Mutating a minibinder against a Caudoviricetes head completion nuclease

Target, the head completion nuclease from Caudoviricetes: MAKRFNSGVFVPTNPSKYKGTSNPKYRSAWELTFCQVCDKHPSIIEWAYEILTIPYQNPFTGLWHKYIPDFLVMYMDANGKKHCELVEIKPNSQAVSEAARSRADKEAVLINEAKWAAARVFCKQRGMKFRIMTEHDLYTTAKNNGKPKKPKAARKPRKR

Starting binder: NKLKKFFKNFKKFLMKQIKQAGASKEYKELLKELIDVNFELAIILASDDYDEEELEELMRRRFRVFIKIIIYEDEDDDGGSRENFKDIIRDFL

All structures and binding outcomes here are computed predictions, with no measured affinities behind them.

1. The starting binder is the baseline for the first step, E56S+R82D. Binder E56, in helix 3, forms a salt bridge with target K106, while loop residue R82 lies against target K129 and R131, close to the latter's like charge. The result is a large predicted loss, and the baseline stays. The variant cannot be placed reliably on the target. Serine gives up the salt bridge, which may outweigh any relief of repulsion by aspartate, but the two effects cannot be separated.

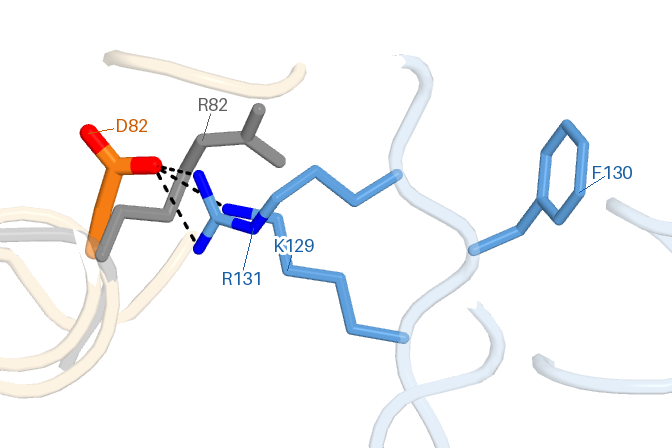
R82D beside target K129, F130 and R131, with the old side chain gray, the new one orange and target residues blue. Each close-up shows one of several predicted models, with close polar atoms joined by dashes; the description keeps to bonds found in a majority of the models.

2. K86A shortens a helix 4 lysine that sits near the positive charge of target R131. The calculation disfavors it, so K86 is retained. Alanine makes no lasting contact, although binder F85 gains target I44 and binder I89 gains target F34 and V37. The contacts leave the loss unexplained, but removing a nearby like charge is evidently not enough to help.

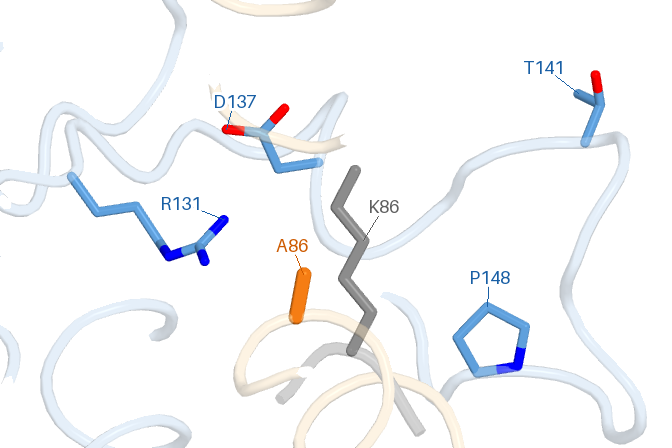
K86A with target R131, D137, T141 and P148.

3. In N38D+E53Q, binder N38 of helix 2 only grazes target L110 and E113, and E53 of helix 3 has no regular partner. The pair is predicted to be very harmful and is dropped. No dependable binding mode emerges. Aspartate beside target E113 could be repelled, though a contribution from E53Q cannot be excluded.

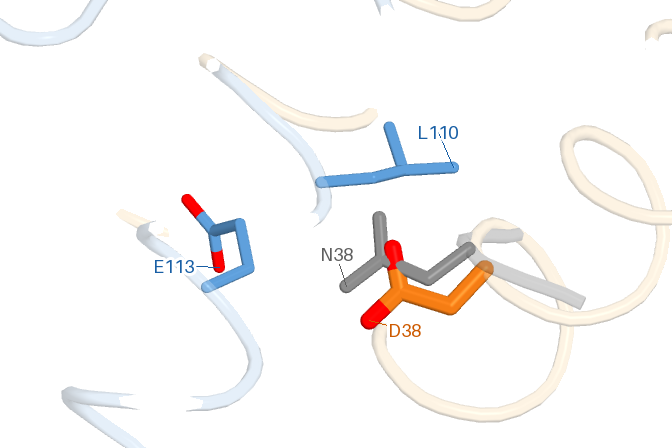
N38D overlaid on the baseline pose, with target L110 and E113.

4. N38Y places an aromatic ring at the same lightly engaged position. It is predicted to be harmless but no real help, and the baseline keeps N38. Tyrosine rests against target E113 and hydrogen bonds to it. Elsewhere, binder A23 and Y27 reach target K124, while binder Q17, L45 and F66 each lose some packing. These shifts may roughly cancel.

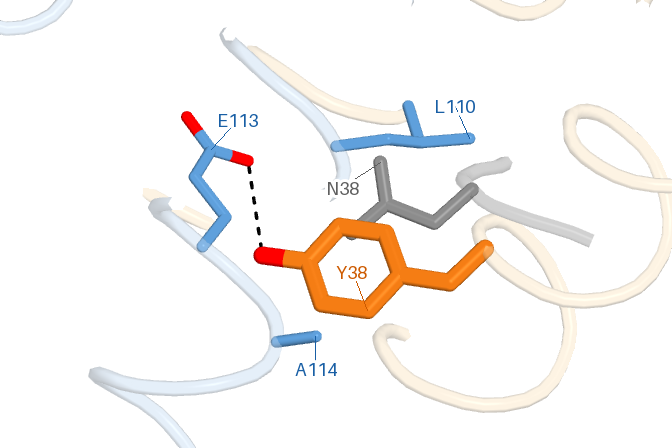
N38Y with target L110, E113 and A114.

5. R62E+I88K alters helices 3 and 4. Binder R62 leans on target V109 and pairs with E113, and binder I88 nestles among target H41, S43, I44 and Y75. The calculation strongly disfavors the combination, which is discarded. Its position on the target is uncertain. Either mutation could be responsible: one faces an acid with another acid, and the other brings charge into a largely nonpolar contact.

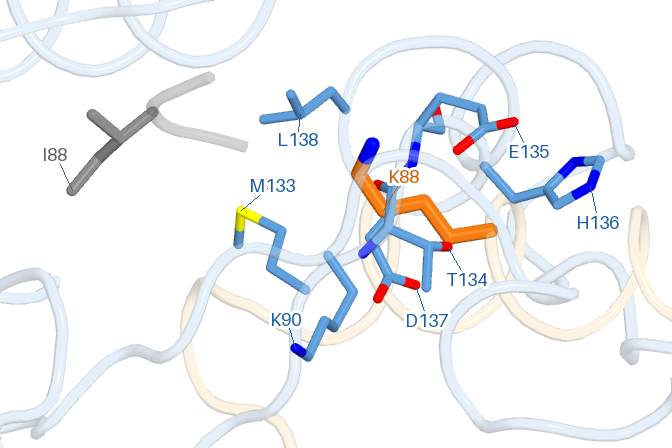
I88K overlaid on the baseline pose, with target K90 and M133 through L138.

6. L45Y enlarges a helix 2 leucine that contacts target F60, K106 and E107 and hydrogen bonds through its backbone to R103. A large predicted loss follows, so L45 stays. The variant has no well-defined pose. The site plausibly fits leucine too closely to accept a rigid ring with a polar tip.

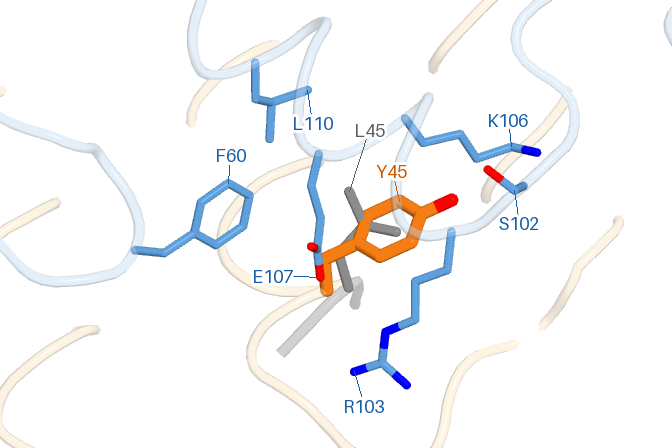
L45Y overlaid on the baseline pose, with target F60, S102, R103, K106, E107 and L110.

7. The next step is L34Y+E73D. Binder L34, in helix 2, just brushes target E113, and E73, in helix 3, makes a salt bridge with target R120. Together the mutations are predicted to be severely harmful, and neither is kept. No reliable complex is obtained. Aspartate may be too short to reach R120, or tyrosine may crowd helix 2.

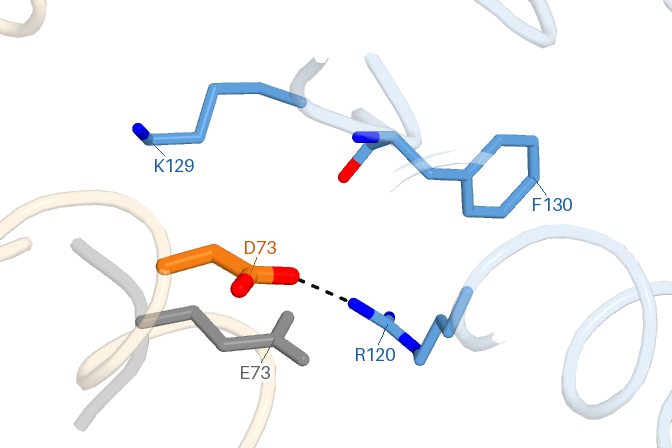
E73D with target R120, K129 and F130.

8. Y50F removes the hydroxyl from a binder loop residue in marginal contact with target R103. The calculation is essentially indifferent, and the baseline is unchanged. Phenylalanine has no persistent target partner, and packing shifts a little elsewhere. The hydroxyl probably contributes little to this interface.

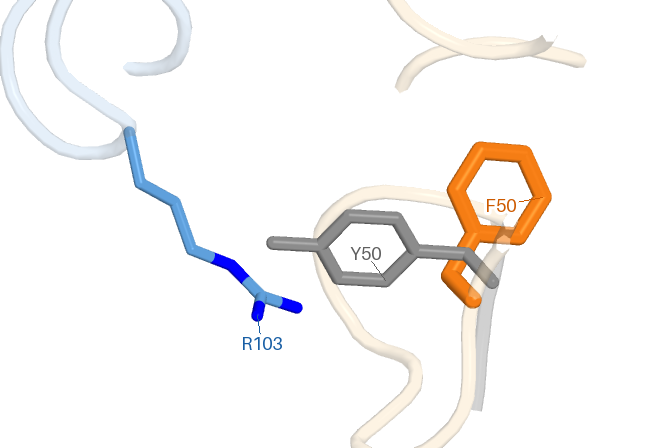
Y50F with target R103.

9. E73W+R90V replaces the binder's salt bridge partner for target R120 and a helix 4 arginine resting on target A142. This brings a steep predicted loss and is not carried forward. The binder finds no convincing placement. Tryptophan cannot supply the negative charge, and valine has less reach than arginine. Both tested replacements of E73 accompany losses, but neither is tested alone.

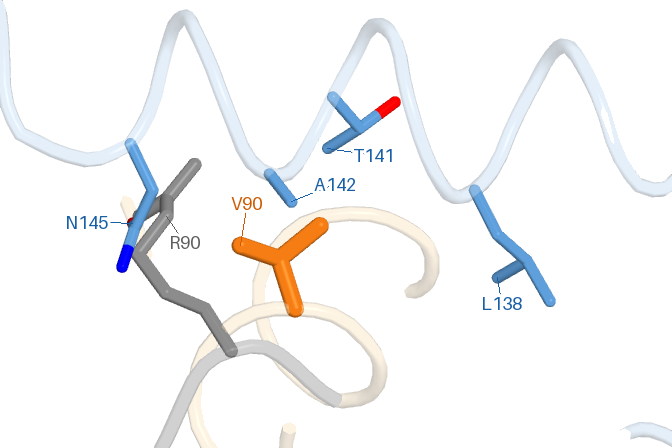
R90V with target L138, T141, A142 and N145.

10. F6L+F85V trims two aromatic side chains. Binder F6, in helix 1, lies on target Q57 and P59, and F85, in helix 4, contacts target F34, Y75, E85, R131 and M133. The calculation favors the pair, which becomes the new baseline. L6 only skims target Q57, T61 and G62. V85 keeps target F34, Y75 and E85 and adds V73. Nearby, binder D77 gains a salt bridge with target R131, binder R82 no longer sits close to that charge, and binder S81 loses its hold on target Y75 and H83. A smaller residue may let helix 4 settle more comfortably, though the gain belongs to the pair.

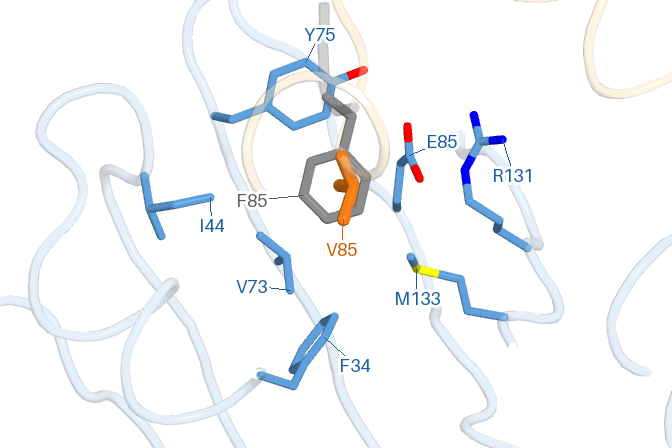
F85V with target F34, I44, V73, Y75, E85, R131 and M133.

11. R62K keeps the positive charge of a binder residue that lies along target V109 and E113 and forms a salt bridge with the latter. It is predicted to be very harmful, so R62 remains. The variant's pose is unresolved. Charge alone seems insufficient, and arginine's reach and broad, hydrogen-bonding guanidinium group probably matter. Glutamate, tried in step 5, lacks these too.

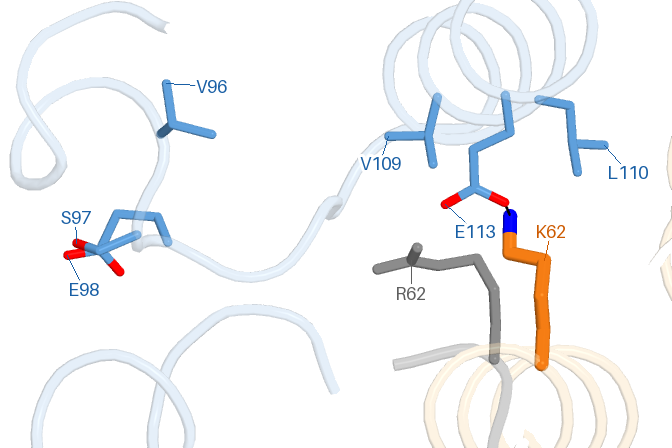
R62K with target V96, S97, E98, V109, L110 and E113.

12. N38H acts on an asparagine that, in this baseline, contacts target L110 and hydrogen bonds to E113. It yields a predicted gain and joins the baseline. Histidine preserves the hydrogen bond and adds packing against E113. Binder F13, I18 and A42 pick up target W64, K124 and P59, respectively, while binder Q17 and L45 shed some contacts. The compact ring may fit well here, but tyrosine made similar local contacts without a gain on the earlier baseline, so these contacts are not a full explanation.

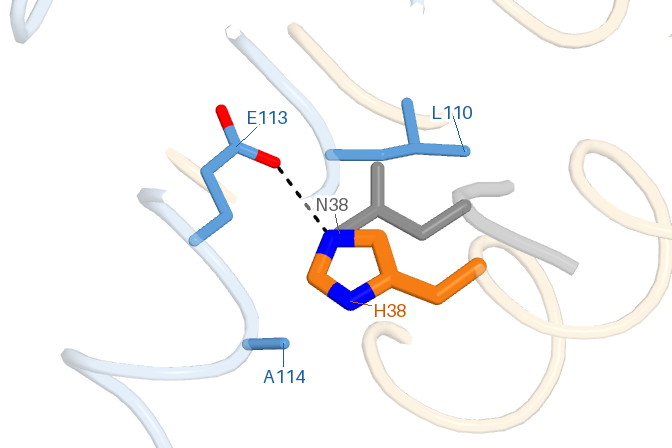
N38H with target L110, E113 and A114.

13. I69Q+I70W changes neighbors in helix 3, where binder I69 rests on target R120 and I70 only just reaches it. The pair is heavily disfavored by the calculation and set aside. Q69 still contacts R120, W70 reaches target V96 and I132, and binder I89 gains target M133. The added contacts do not account for the loss. Replacing the isoleucines might disturb the binder's own packing.

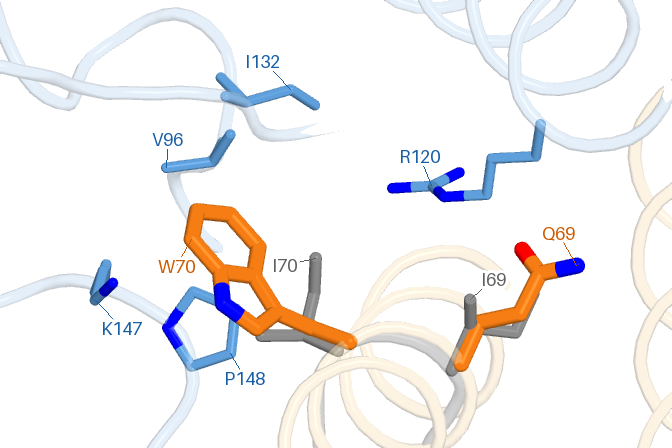
I69Q+I70W with target V96, R120, I132, K147 and P148.

14. M59P replaces a helix 3 methionine that lies against target K106. The predicted loss is large, and M59 is kept. No trustworthy pose results. Proline lacks a backbone NH and likely distorts the helix that presents binder E56 and R62 to their charged partners.

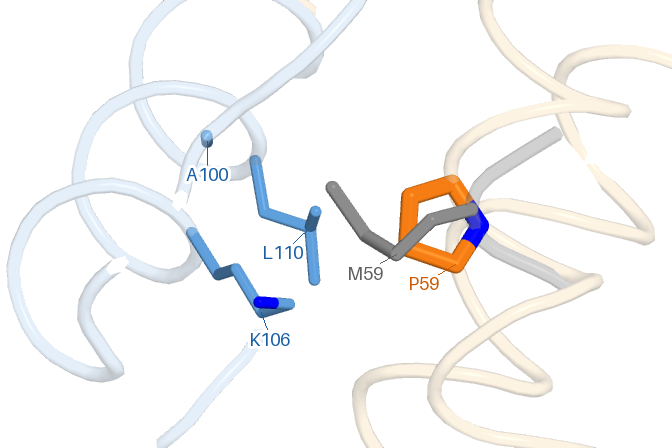
M59P overlaid on the baseline pose, with target A100, K106 and L110.

15. In F7L+H38M, binder F7 of helix 1 has only fleeting contact with target Q57, while H38 packs against and hydrogen bonds to target E113. The combination is predicted to be helpful and is adopted. L7 settles on target P59, and M38 spans target E113 and A114 without the hydrogen bond. Binder D48 gains a salt bridge with target R103 and binder I89 reaches target M133, while binder F13, Q17 and L45 lose some packing. Flexible nonpolar side chains may follow this surface better, though neither mutation is isolated.

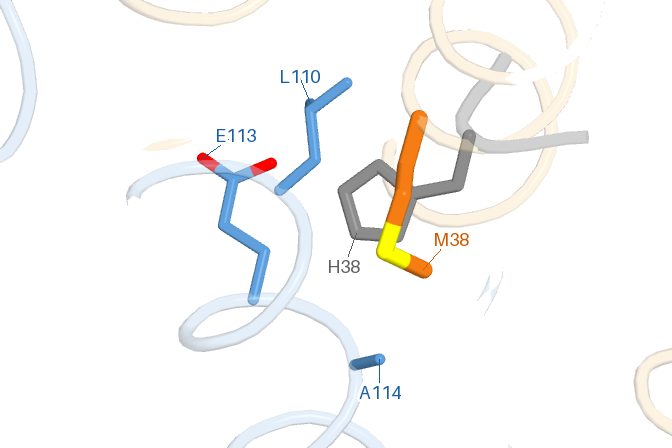
H38M with target L110, E113 and A114.

The best design carries F6L+F7L+N38M+F85V. Its modelled interface is confident, and it shows a large predicted gain over the start.

Final binder: NKLKKLLKNFKKFLMKQIKQAGASKEYKELLKELIDVMFELAIILASDDYDEEELEELMRRRFRVFIKIIIYEDEDDDGGSRENVKDIIRDFL

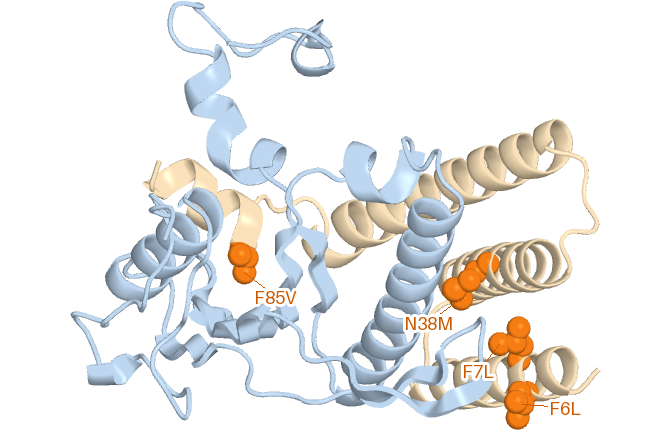
The whole final complex, with the target pale blue, the binder pale orange and side chains that differ from the start as orange spheres.

The predictions favor extended nonpolar packing supported by well-placed charges. In helices 1 and 2, that means binder L6 and L7 near target P59 to G62, L14 and I18 on target V121, and L45 on target F60. Binder position 38 does well with histidine or, alongside L7, methionine against target E113, so a hydrogen bond there appears optional. In helix 4, compact V85 (favored together with L6), I88 and I89 cover the target patch around F34, V37, I44 and Y75.

Among charged binder residues, the clearest preference is arginine at 62, facing target E113. K86 is also favored over alanine and, like R90, pairs with target D137 in the final model. Binder D48, E56, E73 and D74 meet target R103, K106, R120 and R131, respectively, though their individual contributions are untested.

The calculations argue against tyrosine at binder 45, proline at 59 and lysine at 62. With less certainty, because these come from paired mutations, they also discourage acids facing target E113, lysine at binder 88, and replacing binder E56, I69, I70 or E73.